A nanobody against CheY from Fulvivirga

The binder covered a patch of the chemotaxis regulator CheY from Fulvivirga, where a helical face bearing charged and nonpolar side chains lay beside a short loop. All structures and binding effects described here were computed, not measured.

Target: MKKTILICDDDKDILELCTFILIKNYHIKTAPEISSARHLIAEQQPDLVLMDLWIPKIGGEAALSELKKSPDTASIPIILFSANEKIKTIASDLNADGYIKKPFSVQYLKSYISEKIGS

Starting nanobody: QVQLVESGGGLVRPGGSLRLSCAASGSTSNIFNMGWYRQAPGKQRELVARITVLGNTDYADSVKGRFTISRDNAKNAVYLQMNSLKPEDTAVYYCNARTYTVGFTDYWGQGTQVTVSS

Computed backbone of the complex, before any changes:
Amino acid sequence: MKKTILICDDDKDILELCTFILIKNYHIKTAPEISSARHLIAEQQPDLVLMDLWIPKIGGEAALSELKKSPDTASIPIILFSANEKIKTIASDLNADGYIKKPFSVQYLKSYISEKIGS
Amino acid sequence: QVQLVESGGGLVRPGGSLRLSCAASGSTSNIFNMGWYRQAPGKQRELVARITVLGNTDYADSVKGRFTISRDNAKNAVYLQMNSLKPEDTAVYYCNARTYTVGFTDYWGQGTQVTVSS
């Protein structure tokens, strides 16, 4: 049974690209914005979240914090996804489960997700 | 490394139809999106229609319901069926292919003129 990845990013091309790369091995759900992170997770039931740092409405930082505070969602791996040069420091400060810097190679995305979701 | 050749432009009366074609050659395996943009004199190039390798489409509001984009992956070709043409559709139409390796790269055709006039 395929695991589900939720990709949260307002860039339509990034959503389509990541879907194209990953759909062979996973069920893919996308969100171009987040108003309530807990509601989104309850609805989509992902096994891993790729979270853009600057996603409208509430932003990736607030979304991550909301999910880590709730016992229902705290165990879901959340991987930050950003072009920001300081992404490693930001991910550490926010207690994210990892990070991917944009731009990324196809092989890097595949390998990283496999490692984080399928272990 | 992607070459794009457009065809099918021309002169047509208001309310008429045209079908644009674009053939891609070269390193086509990395093509993620193909689409059509247009540029009227003195204006910026604007998106008309786009289709992804997954078959998702996106249209400019001004052409919704009148234009249809389609893709033949076996031929690496994209088509734009333009119905109910209006004088404001007059422009040079450019084929675009967007590829991804590490980051996105856009390739453009030379353009084909569409003129809608009485």

Residues are numbered sequentially along each chain, not by an antibody scheme. Each mutant was made from, and compared with, the best design so far, called the baseline.

(1) Thr101Ile changed a CDR3 residue that only grazed the target's Phe104, Ser105 and Val106. Predicted binding was essentially unchanged, and the baseline stood. Isoleucine grazed the same residues, so its extra nonpolar surface apparently found little to bury itself against.

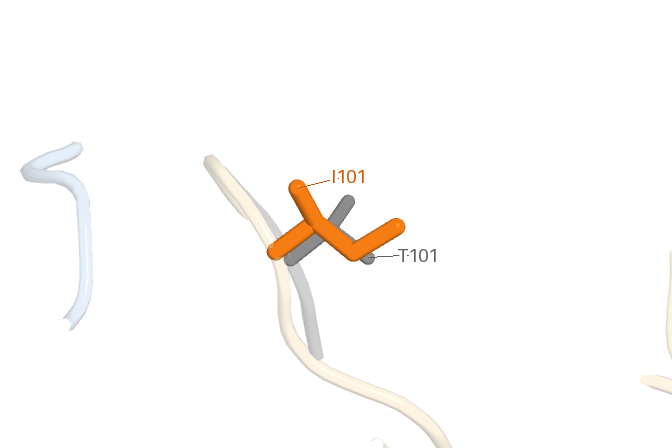
Thr101Ile, with no target residue near enough to draw; close-ups show old side chains in gray, new ones in orange and target residues in blue. These views use one predicted model apiece and draw its polar contacts as dashes; the text goes by what most predictions agree on, which may be fewer bonds.

(2) Asn33Arg replaced a CDR1 hydrogen bond donor to the target's Asp13. The modelled interaction got stronger, and this mutant became the baseline. Arginine formed salt bridges with both Asp13 and Glu16 of the target. That pairing probably outweighed the losses elsewhere: the binder's Arg50 left Asp13, its Leu54 left Phe20, and its Asn56 gave up a hydrogen bond to Glu16.

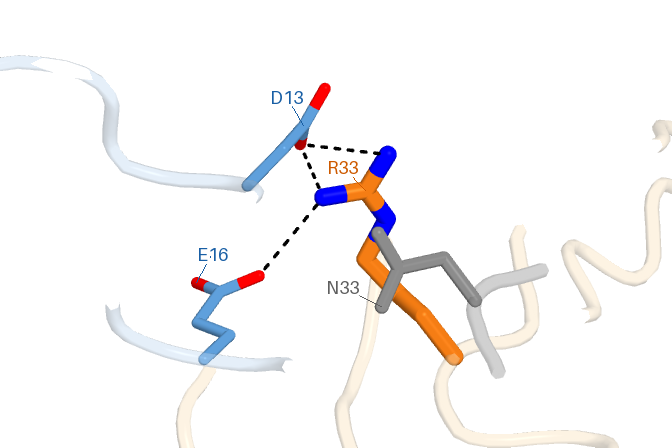
Asn33Arg with the target's Asp13 and Glu16.

(3) Asn56Gln/Val102Leu altered a CDR2 residue now without a steady partner and a CDR3 valine resting on the target's Ser105. The pair came out ahead in the prediction and was carried forward. Gln56 found no firm contact, while Leu102 reached the target's Phe104 as well as Ser105. Leucine's longer reach was a plausible cause, although the mutations were not separated.

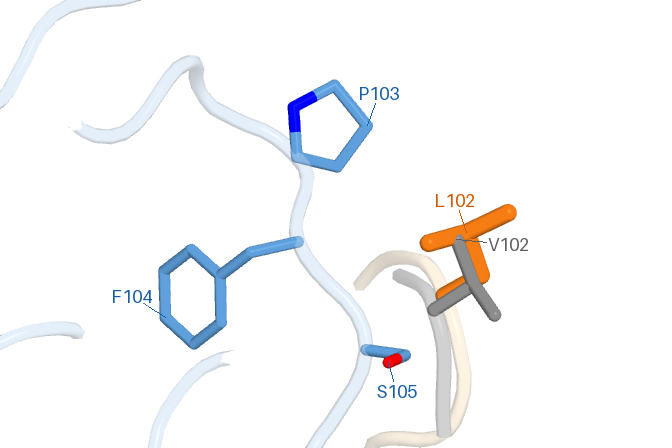
Val102Leu with the target's Pro103, Phe104 and Ser105.

(4) Leu54Pro replaced a CDR2 side chain that lay against the target's Ile23. It was predicted to strengthen binding and joined the baseline. Proline made no steady target contact in this model, so the contacts did not explain the gain. Stiffening of the loop was one possibility.

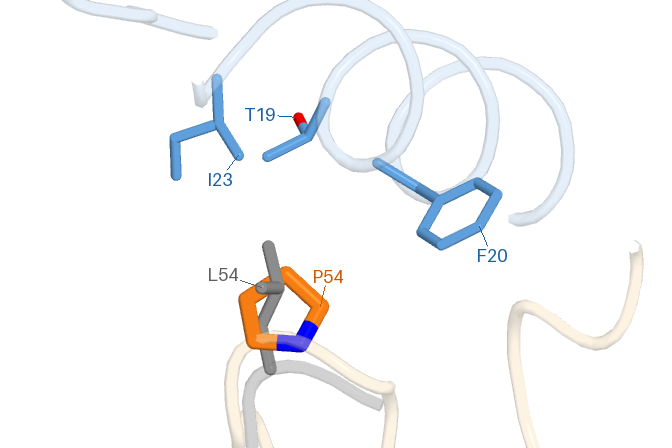
Leu54Pro with the target's Thr19, Phe20 and Ile23.

(5) Tyr100Gln/Phe104Ile removed two CDR3 rings. Tyr100 had touched the target's Leu17 and Phe104 and hydrogen-bonded to the latter's backbone, while the binder's own Phe104 had covered the target's Asp13, Ile14 and Leu17. The mutant was predicted to bind far worse and was discarded. It could not be placed reliably on the target, which suggested that at least one ring anchored the complex.

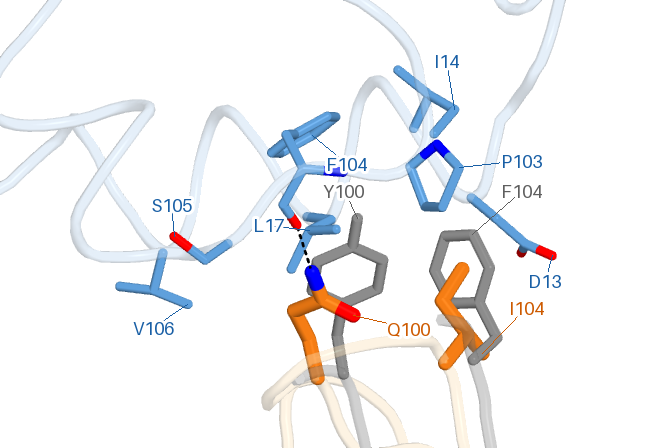
Tyr100Gln/Phe104Ile with the target's Asp13, Ile14, Leu17 and Pro103 through Val106.

(6) Leu102Pro/Gly103Thr changed the leucine lying on the target's Phe104 and Ser105, along with a glycine that had no steady contact. The prediction came out about level, leaving the baseline in place. Pro102 merely brushed the target loop, and Thr103 found no partner. Close packing here seemed dispensable, unless a more rigid backbone made up for its loss.

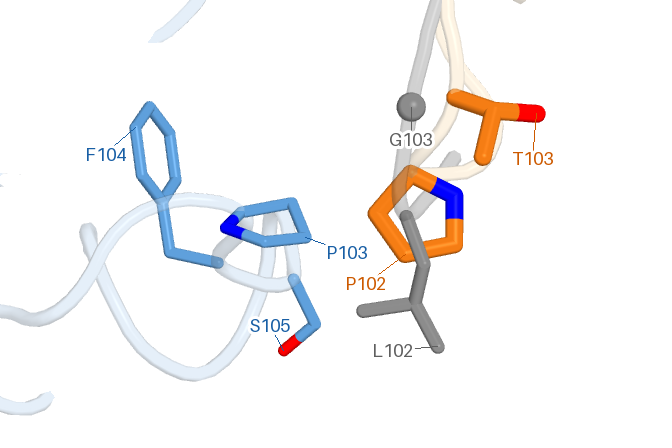
Leu102Pro/Gly103Thr with the target's Pro103, Phe104 and Ser105.

(7) Ile31Phe/Phe104Lys enlarged a CDR1 residue at the fringe of the target's Phe20 and put a charge in place of the ring over Asp13, Ile14 and Leu17. The modelled interaction got much weaker, and neither mutation was kept. No dependable binding arrangement emerged. Lysine might have suited the target's Ile14 and Leu17 poorly, but Phe31 could also have been responsible.

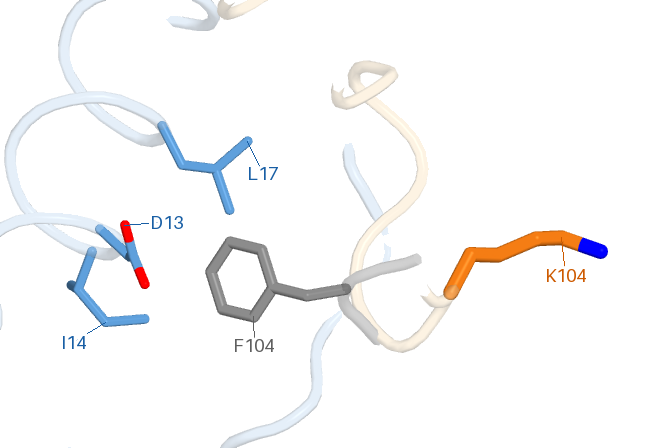
Phe104Lys, laid onto the earlier design's pose, with the target's Asp13, Ile14 and Leu17.

(8) Phe32Leu/Thr101Leu replaced the CDR1 ring spanning the target's Glu16, Leu17 and Phe20, and the threonine skirting the target loop. This mutant fell far behind in the prediction and was dropped. Leu32 kept Leu17 and Phe20 but lost Glu16, and Leu101 remained peripheral. The binder's Asp58 lost its salt bridge to the target's Lys12, although Arg50 also moved clear of that like charge. Reduced packing at position 32 was a likely contributor.

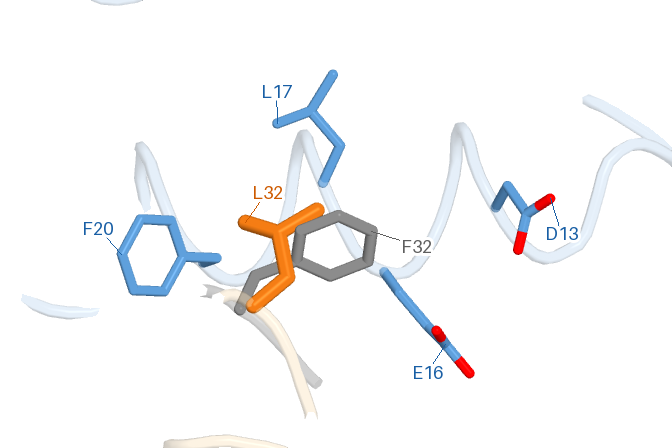
Phe32Leu with the target's Asp13, Glu16, Leu17 and Phe20.

(9) Phe32Leu alone replaced the same ring over the target's Glu16, Leu17 and Phe20. It was predicted to weaken binding greatly, so phenylalanine stayed. Leucine again missed Glu16, and this mutation was enough to account for the preceding result. A broad, flat ring probably covered the helix in a way that a smaller, branched side chain could not.

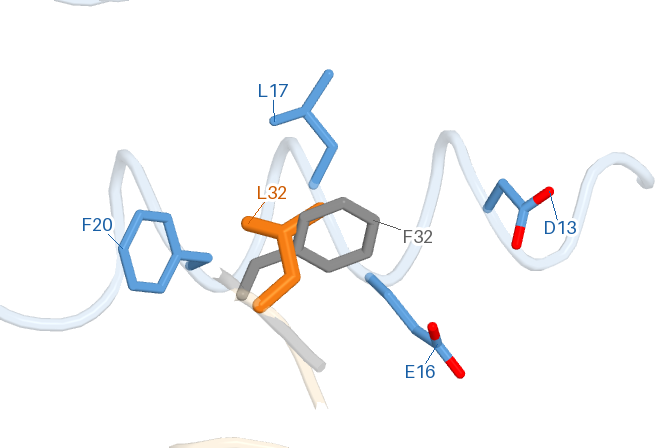
Phe32Leu as a single mutation, with the target's Asp13, Glu16, Leu17 and Phe20.

(10) Thr52Ile/Leu102Met changed residues resting, respectively, on the target's Glu16 and on its Phe104 and Ser105. Predicted binding hardly moved, and the baseline was retained. Ile52 extended to the target's Phe20 and Met102 to Pro103. The binder's Arg50 also gained a salt bridge to Glu16, and its Arg98 settled against Asp13. Additional contacts evidently did not guarantee a better prediction.

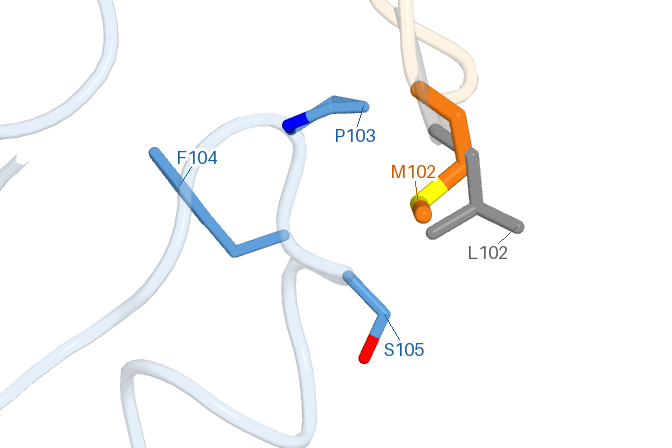
Leu102Met with the target's Pro103, Phe104 and Ser105.

(11) Gln56Arg added a positive charge where glutamine lay just within reach of the target's Lys12 and Glu16. The mutant was predicted to bind worse and was set aside. Arg56 formed a salt bridge with Glu16 but sat close to Lys12, and the binder's Asp58 now approached Glu16. Repulsion between these like charges probably cost more than the bridge returned.

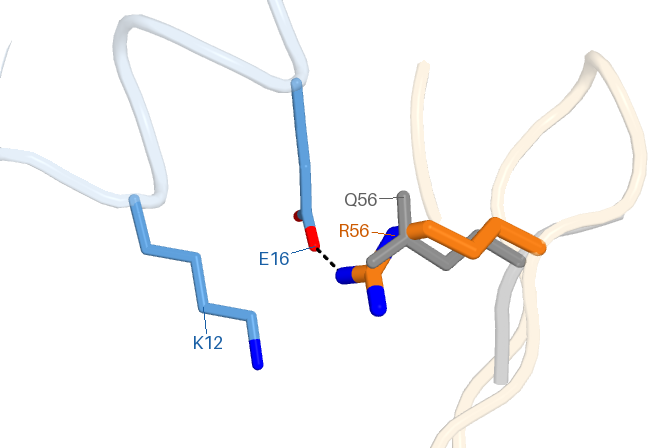
Gln56Arg with the target's Lys12 and Glu16.

(12) Phe104Asp put a carboxylate in place of the binder's ring over the target's Asp13, Ile14 and Leu17. The modelled interaction became far weaker, and the mutation was rejected. The complex had no well-defined arrangement. Aspartate presumably both removed nonpolar cover from Ile14 and Leu17 and brought a negative charge toward Asp13.

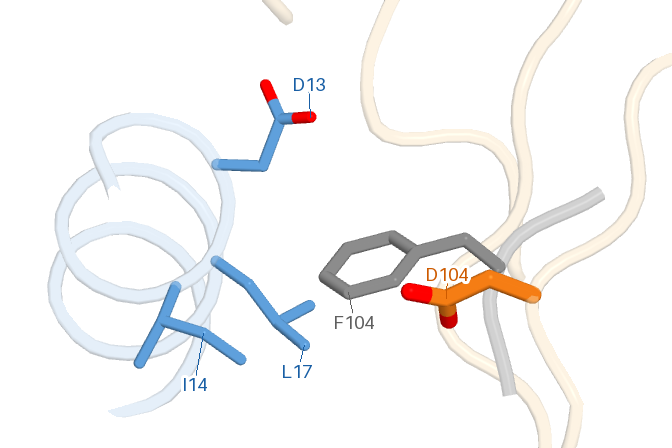
Phe104Asp with the target's Asp13, Ile14 and Leu17.

(13) Arg98Lys/Thr101Asp changed a salt-bridge partner of the target's Asp13 and the threonine at the edge of the target loop. Together they were predicted to strengthen binding, giving a new baseline. Lys98 kept the bridge and also lay closely against Asp13, Asp101 had no steady contact, and the binder's Arg50 gained a bridge to the target's Glu16. A better fit around the acidic pair may have helped, but neither mutation could be credited alone.

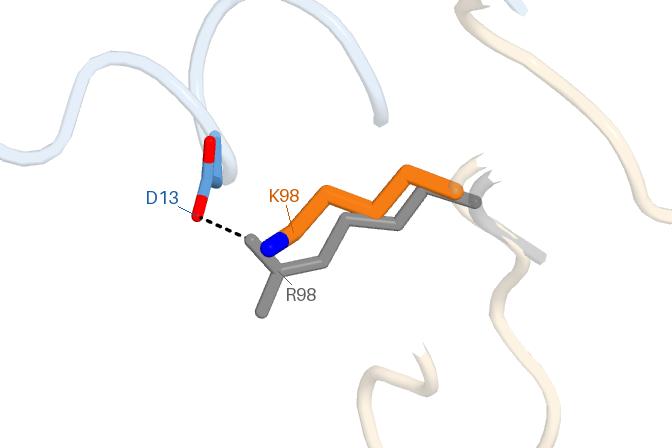
Arg98Lys with the target's Asp13.

(14) Thr52Asp/Phe104Trp charged the residue touching the target's Glu16 and enlarged the ring over Asp13, Ile14 and Leu17. The pair came out far behind in the prediction and was not kept. Trp104 held the ring's contacts, and the binder's Asp101 and Leu102 gained hydrogen bonds to the target loop's backbone. However, Asp52 sat near Glu16, Arg50 lost its bridge there, and the binder's Pro54 and Lys98 lost the packing they had in the baseline against Ile23 and Asp13. Charge repulsion was a likely cause, though tryptophan's bulk could not be excluded.

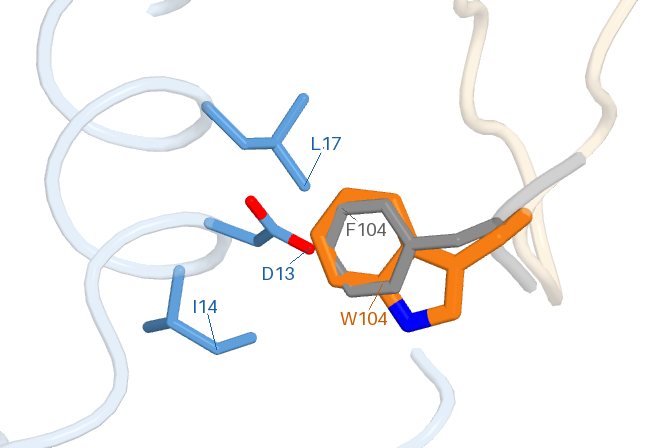
Phe104Trp with the target's Asp13, Ile14 and Leu17.

(15) Phe32Leu/Leu102Ile replaced the ring over the target's Glu16, Leu17 and Phe20 and the leucine on its Phe104 and Ser105. Predicted binding was much worse, and the baseline held. Ile102 traded the target's Phe104 for Pro103. The binder's Leu32, Arg50 and Thr52 all lost contact with Glu16, and Pro54 left Ile23. Given mutant 9, the missing ring probably explained most of the decline.

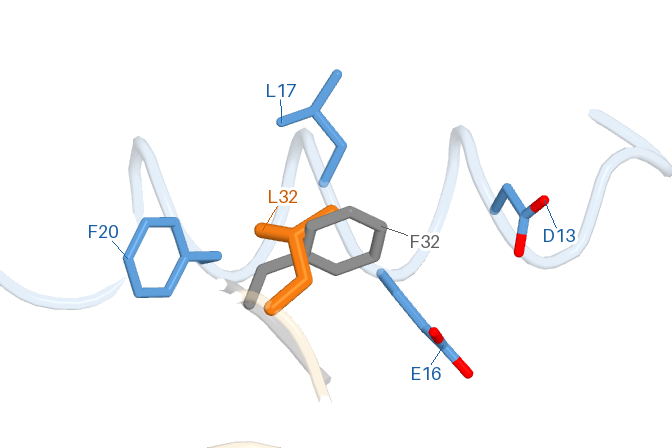
Phe32Leu with the target's Asp13, Glu16, Leu17 and Phe20.

(16) Ile31Trp enlarged the residue that only skimmed the target's Phe20. It was predicted to weaken binding sharply and was discarded. The mutant found no reliable placement, which the slight original contact did not explain. A bulky ring may have disturbed CDR1 beside the binder's Phe32 and Arg33, as might also have happened in mutant 7.

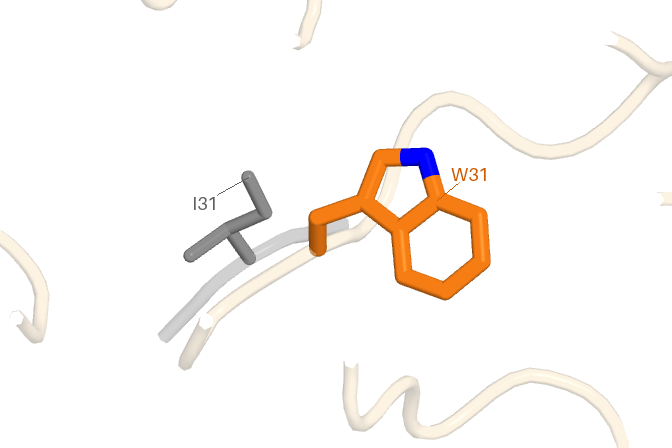
Ile31Trp, with no target residue near enough to draw.

(17) Arg33Asn/Leu102Val restored two starting residues, replacing the arginine that bridged the target's Asp13 and Glu16 and the leucine on its Phe104 and Ser105. The modelled interaction got far weaker, so both reversions were dropped. Asn33 offered only a hydrogen bond to Glu16, and Val102 touched the target's Pro103 and Ser105 but not Phe104. The binder's Arg50 was no longer near Lys12. Mutant 2 pointed to the lost salt bridges as a cause, although valine may have contributed.

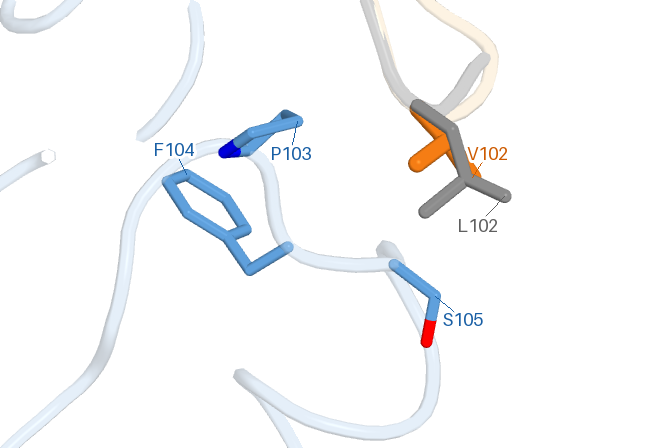
Leu102Val with the target's Pro103, Phe104 and Ser105.

(18) Asp58Trp/Gly103Val replaced the salt-bridge partner of the target's Lys12 and a glycine that lightly touched its Pro103. Predicted binding stayed about the same, as did the baseline. Neither new side chain made a steady contact, while the binder's Pro54 gained one with the target's Phe20. The bridge to Lys12 thus appeared expendable in this setting.

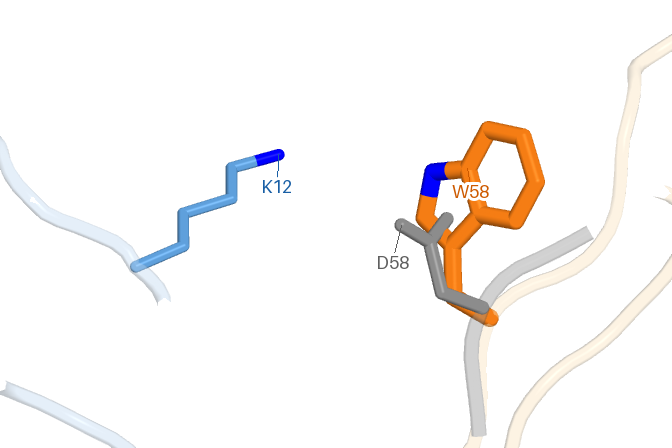
Asp58Trp with the target's Lys12.

The best design was mutant 13, carrying Asn33Arg/Leu54Pro/Asn56Gln/Arg98Lys/Thr101Asp/Val102Leu. It was predicted to bind far better than the starting nanobody, with a confidently modelled interface.

Final nanobody: QVQLVESGGGLVRPGGSLRLSCAASGSTSNIFRMGWYRQAPGKQRELVARITVPGQTDYADSVKGRFTISRDNAKNAVYLQMNSLKPEDTAVYYCNAKTYDLGFTDYWGQGTQVTVSS

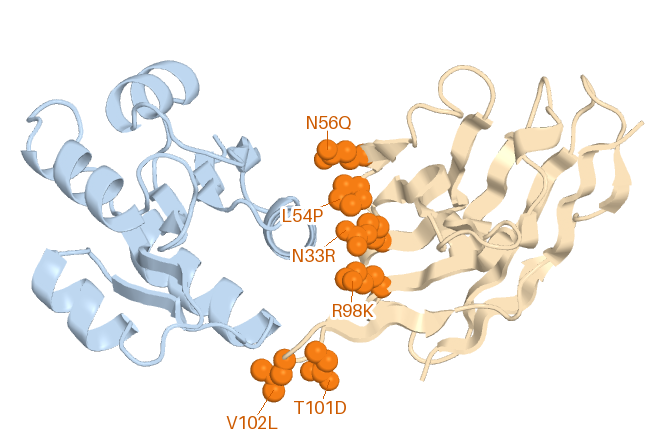
The final complex, with the target in pale blue, the binder in pale orange and side chains that differ from the start as orange spheres.

Against this target, the predictions favored positive charge at the acidic pair and aromatic cover on the neighboring nonpolar surface. The binder's Arg33 bridged the target's Asp13 and Glu16, supported by Lys98 and Arg50. Its Phe32 spanned Glu16, Leu17 and Phe20, and its Phe104 covered Asp13, Ile14 and Leu17. Tyr100 linked the target's helix to its loop, though it was never changed alone. Proline was preferred to leucine at binder position 54. Leucine served at 102, where methionine and proline were tolerated in double mutants, and positions 58, 101 and 103 seemed permissive.

The predictions disfavored leucine at binder position 32, aspartate at 104, tryptophan at 31, and arginine at 56 beside the target's Lys12. Less certainly, they argued against any other replacement of the binder's Phe104 and against an acid at 52 beside the target's Glu16.